# Reading a Protein Interface One Substitution at a Time: A Minibinder on a Bacterial Epimerase

The target is dTDP-4-dehydrorhamnose 3,5-epimerase from bacteria, an enzyme in the pathway that makes the sugar donor dTDP-rhamnose. The binder is a minibinder of 63 residues. Structures and outcomes here are computed predictions; no binding has been measured.

Target sequence: MSTPRIDGIKGNWIEGVTVTPMRRICDERGKIMHLMKKTDPQFTEFGEVYISSGYPGIVKAWHIHKEMTLNNTCIVGMMKLVLFDGRDGSPTKGNLMECFMGEDNYIQVKIPPGISNGYKAYGDKLAMLVNCASMPHDPNELIYIDPFNNDIPYNWDVKHG

Starting design: MSEEEKEEFKMFVKGLIKAAESLNKEEAGALRKFVKYVMEYSEEYVRSVLQVLYNFLEERLAQ

Predicted structure:
Amino acid sequence: MSTPRIDGIKGNWIEGVTVTPMRRICDERGKIMHLMKKTDPQFTEFGEVYISSGYPGIVKAWHIHKEMTLNNTCIVGMMKLVLFDGRDGSPTKGNLMECFMGEDNYIQVKIPPGISNGYKAYGDKLAMLVNCASMPHDPNELIYIDPFNNDIPYNWDVKHG
Amino acid sequence: MSEEEKEEFKMFVKGLIKAAESLNKEEAGALRKFVKYVMEYSEEYVRSVLQVLYNFLEERLAQ
């Protein structure tokens, strides 16, 4: 699958991941409210809004949601969101995407169940992620994989953005 | 905005307020700055709903 032309996306596209390029919210006069619009093809059931904070130097990865669909937007700072497709039977199994997002590249990333995901603040400032999740938090459907000891072909430590 | 879109937005903002309950002062301050920025360019209805979140963040930062 070819990578769509959207600034800040690197790697190979993952089946079921959607990236919505959004102008800064102010240009669209509250565009953020459209994230939940039923006619939006990315729209899934609304379950919960949660906020995750990324401090410089801190890696928050790898998370796999077996059931939850994530709709991630970086509203404060900048971050690198990384996705890896380890799903059995996926036509894009083995693909990895880096999404550079935040105040300087405002995009929403929809992540289907089964995708390994994580992020790190980009630069030396706090980054804040908002997730419009398809279901409430449930630790029984969440799998964590140590970001520094795993079989995912990605090194968080030394690559510069 | 349609009446349906207004209800969805209110639900989203309510969810965001609940998520913000656990933020520390630095995080709350960053979110407040973002909310203020969005409000300055929002239509009246959107701004009125965001005002609730903004006031919540103001109270947290004053404590």

## Where the starting design sits

The binder is modelled as three helices. Helices 1 and 2 lie against the target, while helix 3 mostly faces away. The target offers a greasy patch of strand residues, including Val49, Ile51, Ile75, Met128 and Val130, bordered by loops that carry Met33, Met36, Lys37 and Lys38.

From helix 1, the binder's Phe12, Leu16 and Ala19 cover the strands, and Glu4 and Glu5 pair with the target's Lys38 and Lys37. The loop after helix 1 contributes Leu23 and Asn24. From helix 2 come Glu26, Glu27, Ala30 and Phe34, with Tyr37 and Tyr41 further along.

Each mutant below is built on the best design so far, called the parent. The starting design is the first parent. Before reading each outcome, try to guess it from the chemistry.

## 1. Tyr41 to Glu

Tyr41, on helix 2, rests against the target's Cys26 at the rim of the interface. The substitution trades an aromatic ring for a shorter, negatively charged side chain.

Following Tyr41 to Glu, the modelled complex shows essentially unchanged binding, and the parent stays as it was. Glu41 makes no steady contact with the target, which suggests that the tyrosine's contact was worth little.

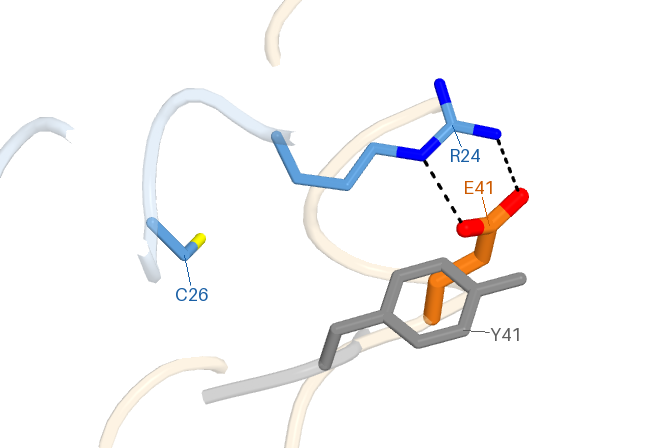
Tyr41 to Glu near the target's Arg24 and Cys26, with the old side chain in gray, the new one in orange and the target's residues in blue. Only one of the repeated predictions is pictured each time, with dashes for its possible hydrogen bonds; some don't hold up in repeat predictions, and the text doesn't count them.

## 2. Ala19 to Ser with Phe34 to Val

Ala19, on helix 1, touches the target's Ile51. Phe34, on helix 2, lies against Ile25 and Ile75. One substitution adds a hydroxyl group, and the other shrinks an aromatic side chain.

In terms of binding the target, the pair presumably makes the binder inferior to the parent, which is kept. The model settles on no reliable placement for either new residue. Valine offers less surface than phenylalanine, a plausible cause, but the two effects cannot be separated.

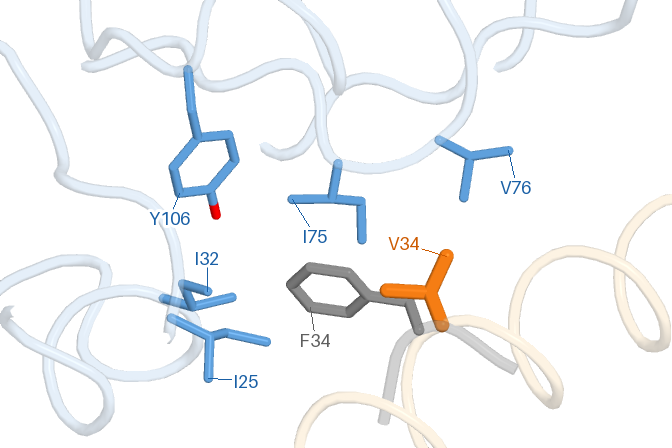
Phe34 to Val, with the target's Ile25, Ile32, Ile75, Val76 and Tyr106.

## 3. Ala19 to Val

Here Ala19, the small residue against the target's Ile51, changes alone. Valine is still hydrophobic, but bulkier.

The thing to know about Ala19 to Val is that it is predicted to weaken the interaction with the target severely. The parent stands. The new side chain has no dependable modelled position, so the contacts explain little; limited room beside Ile51 is a reasonable inference.

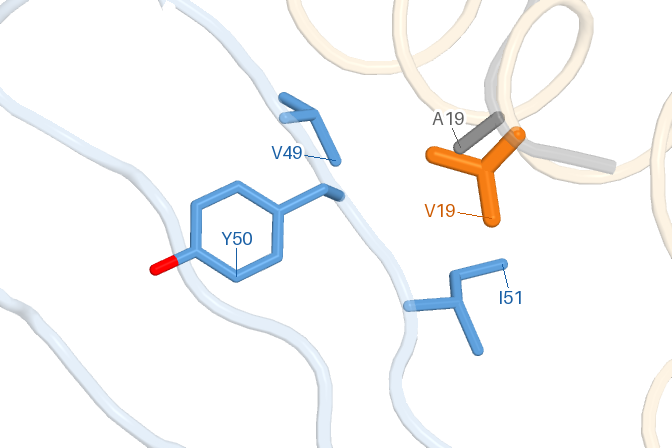
Ala19 to Val, laid onto the parent's pose, with the target's Val49, Tyr50 and Ile51.

## 4. Ala30 to Met

Ala30, on helix 2, touches the target's Val76. Methionine puts a long, flexible, hydrophobic chain in place of a single methyl group.

I'd call Ala30 to Met a predicted loser for binding the target, so the parent does not change. The pose is again uncertain. The likely difficulty is size, since methionine is as greasy as this spot could ask for but needs far more space.

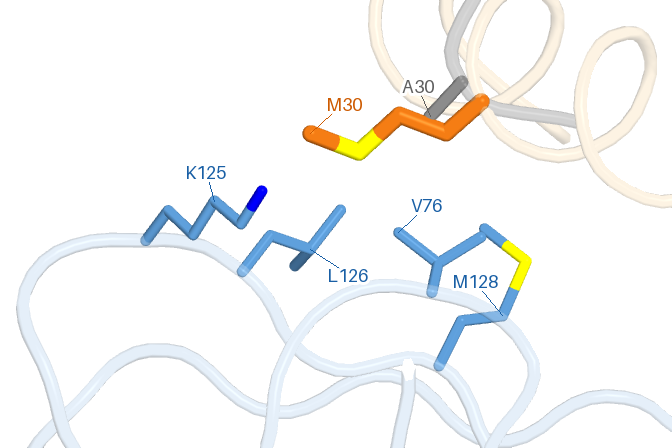
Ala30 to Met, with the target's Val76, Lys125, Leu126 and Met128.

## 5. Phe12 to Leu with Gly15 to Gln

Phe12, on helix 1, reaches the target's Ile32, Met36, Val49 and Cys132. Gly15, one turn along, only just comes near Val49. This mutant trims the ring and places a long polar chain beside it.

Following these two substitutions, the complex shows strongly impaired binding in the predictions, and the parent remains. Neither new residue is placed with confidence. Losing aromatic surface and adding polar bulk could both hurt, and this mutant cannot say which matters more.

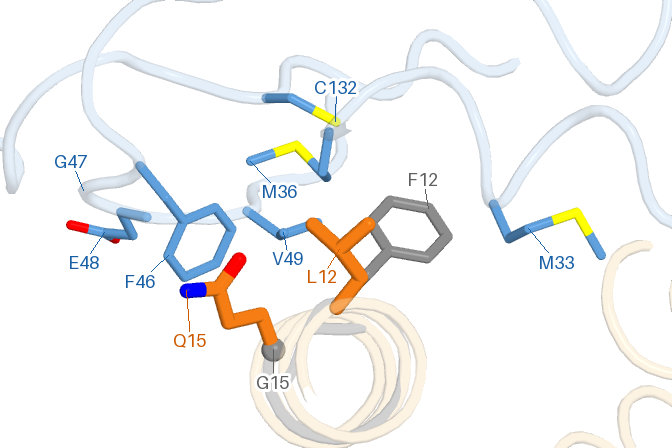
Phe12 to Leu and Gly15 to Gln, laid onto the parent's pose, with the target's Met33, Met36, Phe46, Gly47, Glu48, Val49 and Cys132.

## 6. Asn24 to Leu with Ala30 to Gly

Asn24, in the loop between helices 1 and 2, hydrogen-bonds to the target's Tyr55. Ala30 touches Val76. The first substitution swaps a polar side chain for a greasy one; the second removes a methyl group.

In terms of binding the target, this pair presumably leaves the binder far inferior to the parent, which is retained. No trustworthy pose emerges. Leucine's side chain cannot hydrogen-bond, and glycine tends to loosen helices, so either change may be responsible.

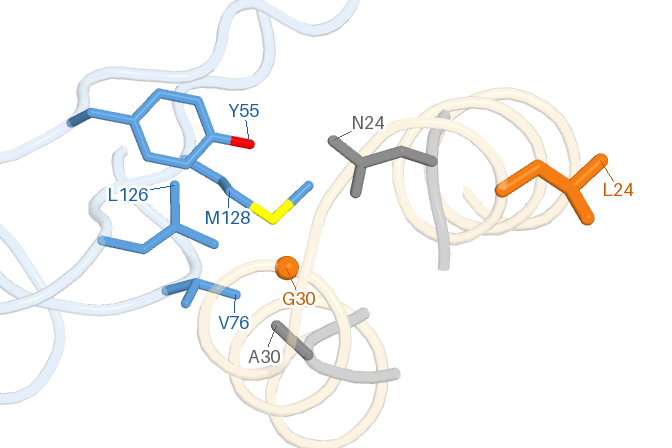
Asn24 to Leu and Ala30 to Gly, laid onto the parent's pose, with the target's Tyr55, Val76, Leu126 and Met128.

## 7. Leu23 to Ile

Leu23, in the same loop, sits against the target's Ile51 and Met128. Isoleucine has the same atoms in a different arrangement, branching closer to the backbone.

The thing to know about Leu23 to Ile is that it greatly weakens the predicted interaction with the target. The parent carries on. With hydrophobicity and size nearly constant, side-chain shape is the likely issue, though the model gives no firm pose to confirm it.

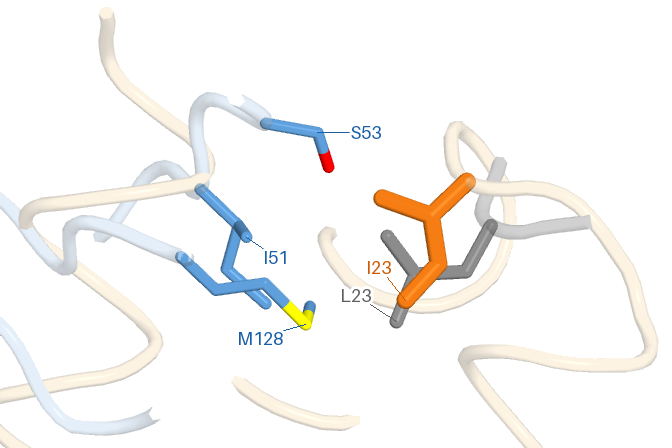
Leu23 to Ile, laid onto the parent's pose, with the target's Ile51, Ser53 and Met128.

## 8. Ala20 to Leu

Ala20, near the end of helix 1, makes only marginal contact with the target's Ile51. Leucine is much larger and equally nonpolar.

I'd call Ala20 to Leu a heavy predicted loser for binding the target, and the parent is unchanged. The new side chain has no settled position. The extra bulk probably does not fit, whether against the target or within the binder itself.

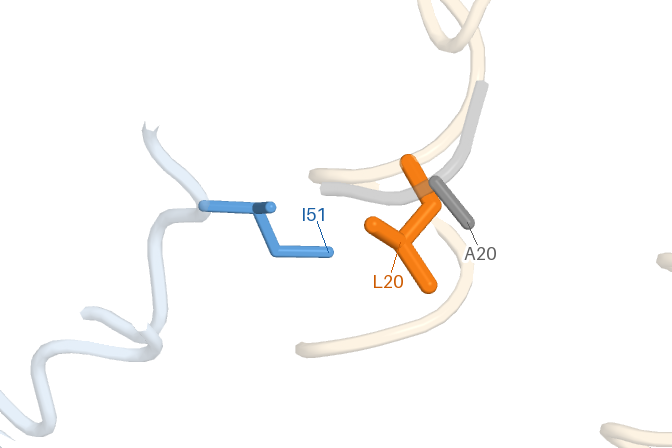
Ala20 to Leu, laid onto the parent's pose, with the target's Ile51.

## 9. Leu16 to Gln with Ala19 to Val

Leu16, at the middle of helix 1, covers the target's Val49, Ile51 and Val130. Ala19 touches Ile51. The mutant makes the first position polar and the second larger.

Following this pair, the complex shows severely impaired binding by prediction, and the parent holds. Neither residue is confidently placed. Valine at position 19 already fares badly alone, so the glutamine's share is unclear, although a polar group suits this greasy patch poorly.

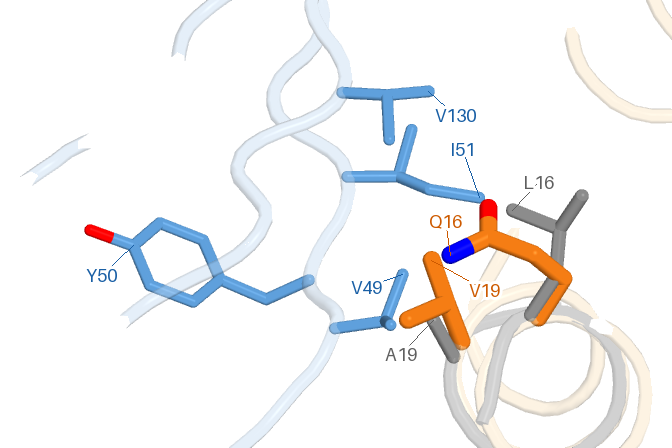
Leu16 to Gln and Ala19 to Val, laid onto the parent's pose, with the target's Val49, Tyr50, Ile51 and Val130.

## 10. Glu5 to Gln with Glu26 to Lys

Glu5, on helix 1, forms a salt bridge with the target's Lys37. Glu26, at the start of helix 2, rests against Leu126. One substitution neutralizes a charge, and the other reverses one.

In terms of binding the target, the two together presumably make the binder much inferior to the parent, which stays in place. No reliable pose is available. Glutamine cannot form a salt bridge with Lys37, a likely loss, but the lysine may matter as much.

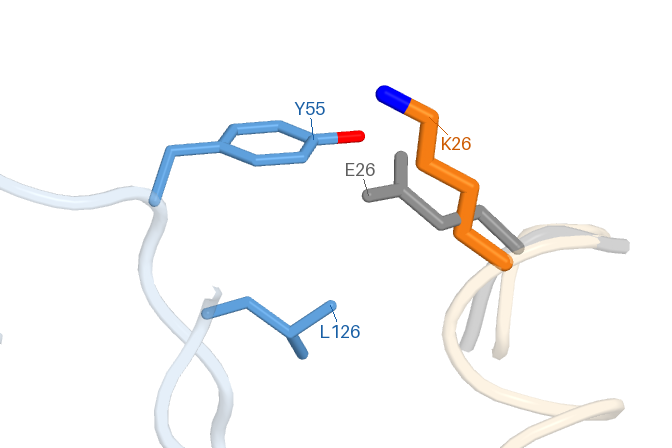
Glu26 to Lys, with the target's Tyr55 and Leu126.

## 11. Ala30 to Phe

Ala30, the small residue against the target's Val76, now receives a full aromatic ring.

The thing to know about Ala30 to Phe is that it sharply weakens the predicted interaction with the target. The parent is kept. As with methionine here, the pose is uncertain and excess size is the likely reason.

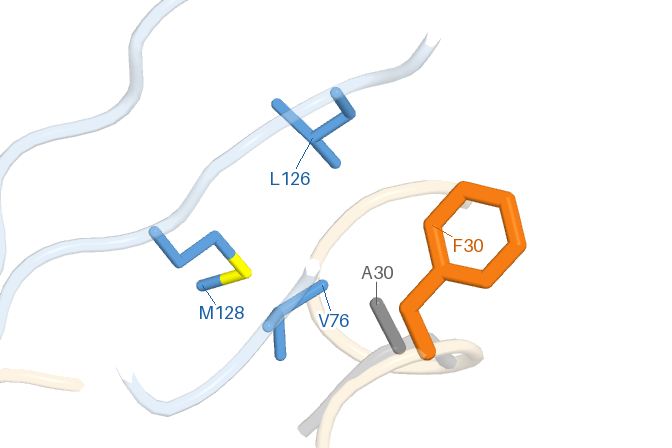
Ala30 to Phe, laid onto the parent's pose, with the target's Val76, Leu126 and Met128.

## 12. Phe34 to Trp with Tyr41 to Glu

Phe34 lies against the target's Ile25 and Ile75, and Tyr41 against Cys26. Tryptophan enlarges the aromatic surface and brings a ring nitrogen that can hydrogen-bond. The glutamate is the one seen in the first mutant.

I'd call this pair a predicted winner for binding the target, and it becomes the new parent. Trp34 keeps Ile75 and gains a hydrogen bond to Tyr106, while Glu41 sits near the like-charged Asp27. Since Glu41 alone changes little, tryptophan is the likelier source of the gain, though its effect is not isolated.

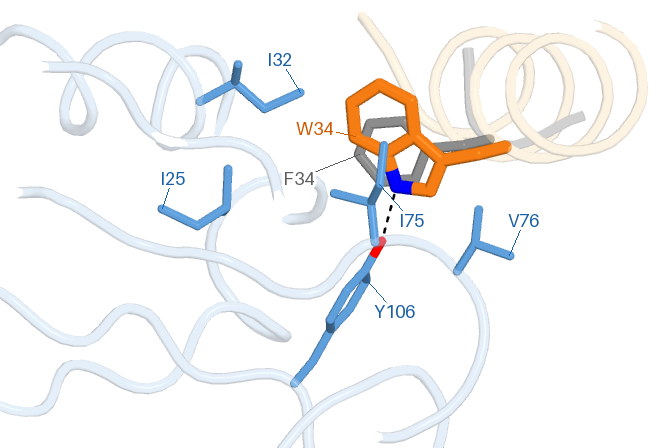
Phe34 to Trp, with the target's Ile25, Ile32, Ile75, Val76 and Tyr106.

## 13. Asn24 to Asp with Leu31 to Pro

Asn24 hydrogen-bonds to the target's Tyr55. Leu31, on helix 2, grazes Ile51, Ile75 and Met128. The mutant adds a negative charge in the loop and a proline within the helix.

Following these substitutions, the complex shows badly impaired binding in the predictions, and the parent stays. Neither residue has a firm pose. Proline commonly disrupts helices, so it is a strong suspect, but the aspartate is not cleared.

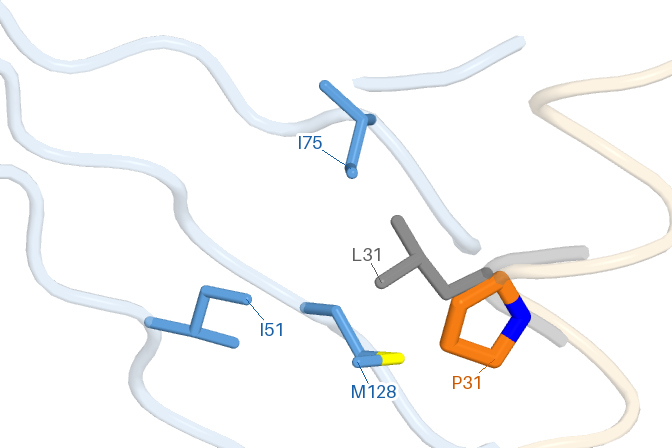
Leu31 to Pro, laid onto the parent's pose, with the target's Ile51, Ile75 and Met128.

## 14. Ala19 to Ile with Glu27 to Lys

Ala19 touches the target's Ile51. Glu27, on helix 2, hydrogen-bonds to Ser53 and Tyr55 and also lies against Met128. The first substitution adds bulk, and the second reverses a charge.

In terms of binding the target, this pair presumably makes the binder far inferior to the parent, which is not replaced. Poses are again unreliable. Isoleucine is even larger than the valine that fails here alone, and lysine may lose Glu27's hydrogen bonds; the shares remain unknown.

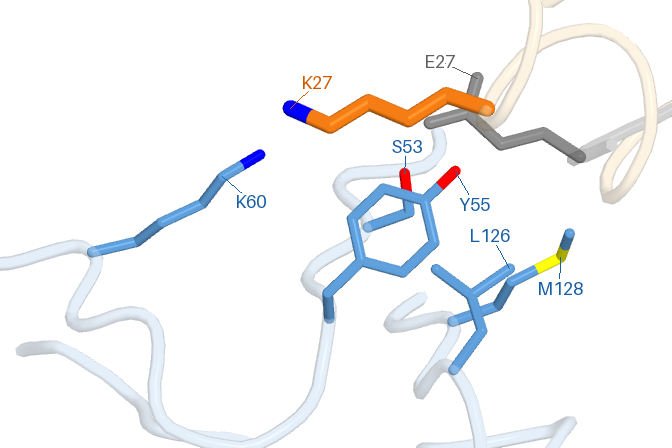
Glu27 to Lys, with the target's Ser53, Tyr55, Lys60, Leu126 and Met128.

## 15. Leu31 to Phe with Tyr37 to Arg

Leu31 has only light contact with the target's Ile51, Ile75 and Met128. Tyr37 has no steady contact in this parent. The substitutions bring in an aromatic ring and a positive charge.

The thing to know about this pair is that it strengthens the predicted interaction with the target, and it becomes the new parent. Phe31 now lies firmly against Ile51 and Ile75, and Arg37 forms a salt bridge with Glu103. Elsewhere, Leu16 gives up Ile51 and Val130. Added aromatic surface and paired charges both fit the gain, which cannot be divided between them.

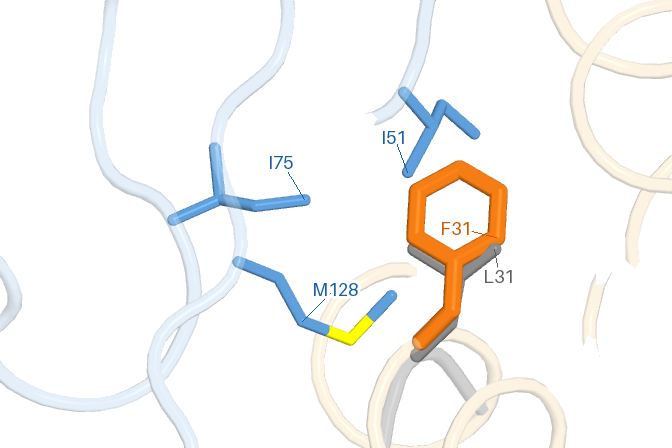
Leu31 to Phe, with the target's Ile51, Ile75 and Met128.

## 16. Met1 to Ala with Phe31 to Tyr

Met1, at the binder's start, touches the target's Arg29 and Met33. Phe31 covers Ile51 and Ile75. One side chain is cut short; the other gains a hydroxyl group.

I'd call this pair a serious predicted loser for binding the target, so the parent remains. Ala1 loses its contacts, while Tyr31 keeps both of its own. The whole pose shifts, however: Phe9 and Phe12 lose Met36, and Arg37 moves near the like-charged Arg24. The hydroxyl may sit poorly among greasy residues, but Met1's loss is just as possible a cause.

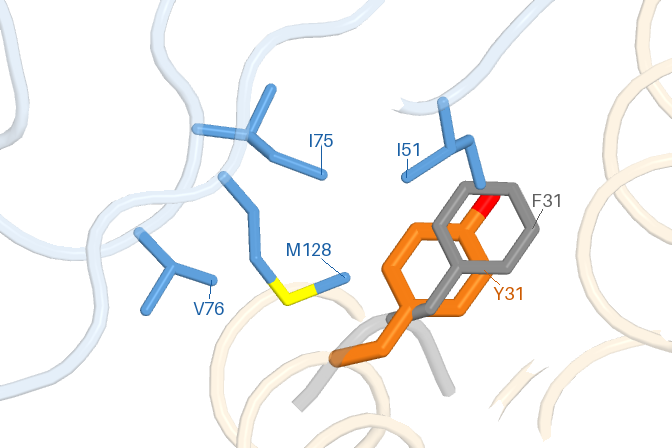
Phe31 to Tyr, with the target's Ile51, Ile75, Val76 and Met128.

## 17. Glu59 to Arg

Glu59, on helix 3, has no steady contact with the target. The substitution reverses its charge.

Following Glu59 to Arg, the complex shows about the same predicted binding, and the parent is unchanged. Arg59 touches nothing on the target either, so its distance from the interface is the likely explanation.

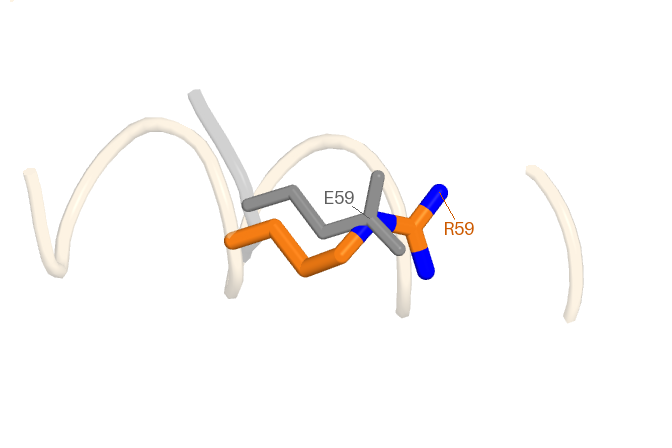
Glu59 to Arg, with no target residue close enough to be drawn.

## 18. Glu8 to Phe

Glu8, on helix 1, has only slight contact with the target's Met36, Lys38, Thr44 and Phe46. Phenylalanine replaces its charge with an aromatic ring.

In terms of binding the target, Glu8 to Phe presumably makes the binder superior to the parent, and the substitution is carried forward. Phe8 lies against Met36, Lys37, Lys38, Phe43 and Phe46. Its broad hydrophobic surface probably outweighs some losses nearby, including Glu5's salt bridge with Arg29.

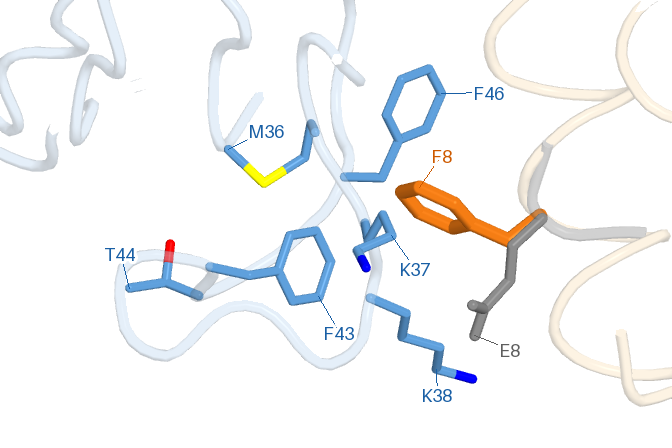
Glu8 to Phe, with the target's Met36, Lys37, Lys38, Phe43, Thr44 and Phe46.

## 19. Leu16 to Asn

Leu16 now rests against the target's Leu35 and Val49. Asparagine is shorter and polar.

The thing to know about Leu16 to Asn is that it is predicted to weaken the interaction with the target greatly. The parent stands. The pose is not dependable, but a polar side chain is a likely mismatch for such nonpolar neighbors.

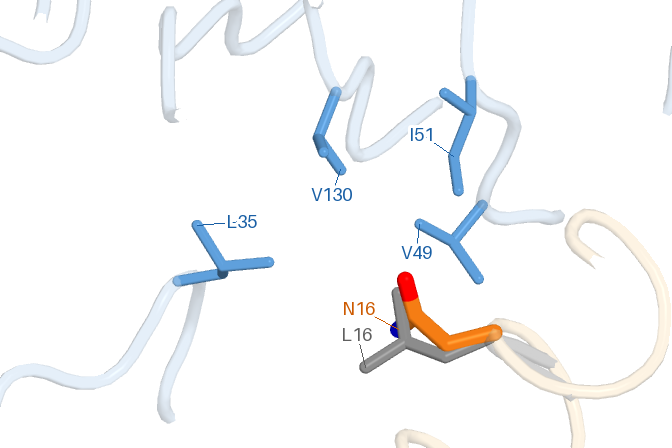
Leu16 to Asn, laid onto the parent's pose, with the target's Leu35, Val49, Ile51 and Val130.

## The best design

The overall best is the mutant from Glu8 to Phe. It carries Phe8, Phe31, Trp34, Arg37 and Glu41, and is predicted to bind far better than the starting design.

Final design: MSEEEKEFFKMFVKGLIKAAESLNKEEAGAFRKWVKRVMEESEEYVRSVLQVLYNFLEERLAQ

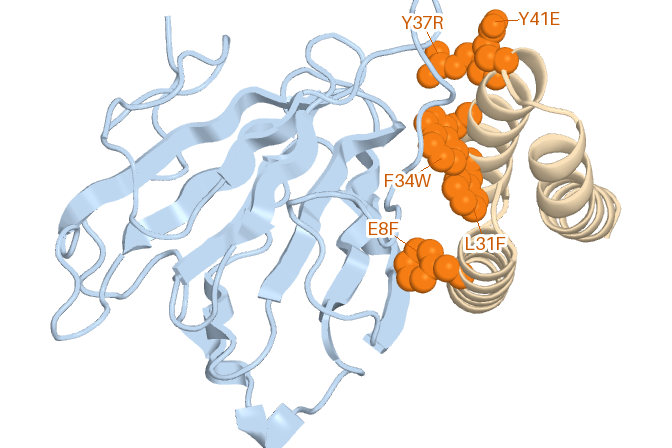
The whole final complex, with the target in pale blue, the binder in pale orange and the side chains that differ from the start as orange spheres.

## What this target wants from a binder

The predictions favor a broad hydrophobic face on helices 1 and 2. On helix 1, position 8 gains from an aromatic ring against the target's Met36, Phe43 and Phe46. Position 16 wants a greasy side chain: asparagine fails there alone. Phe12 is best kept, although its only test came with a second change.

Small residues matter as much as large ones. Alanine is favored at 19, 20 and 30, where every larger hydrophobic residue tried alone does worse. In the loop, Leu23 appears sensitive to shape, since even isoleucine fails.

On helix 2, aromatic residues at 31 and 34 appear in the improved designs, at 31 as phenylalanine and at 34 as tryptophan, though each arrived with a partner. Arginine at 37 is less certain still: in the final model it lies near the target's Arg24, with no salt bridge to Glu103.

Polar contacts at the edges seem worth preserving: Asn24 with Tyr55, and Glu27 with Ser53 and Tyr55. Acidic residues near the target's lysines, such as Glu5, also make sense, but all three were changed only in pairs. Positions 41 and 59 tolerate the single changes tried, so they offer little leverage. What to avoid, on these predictions, is bulk where alanine sits and polarity in the greasy center.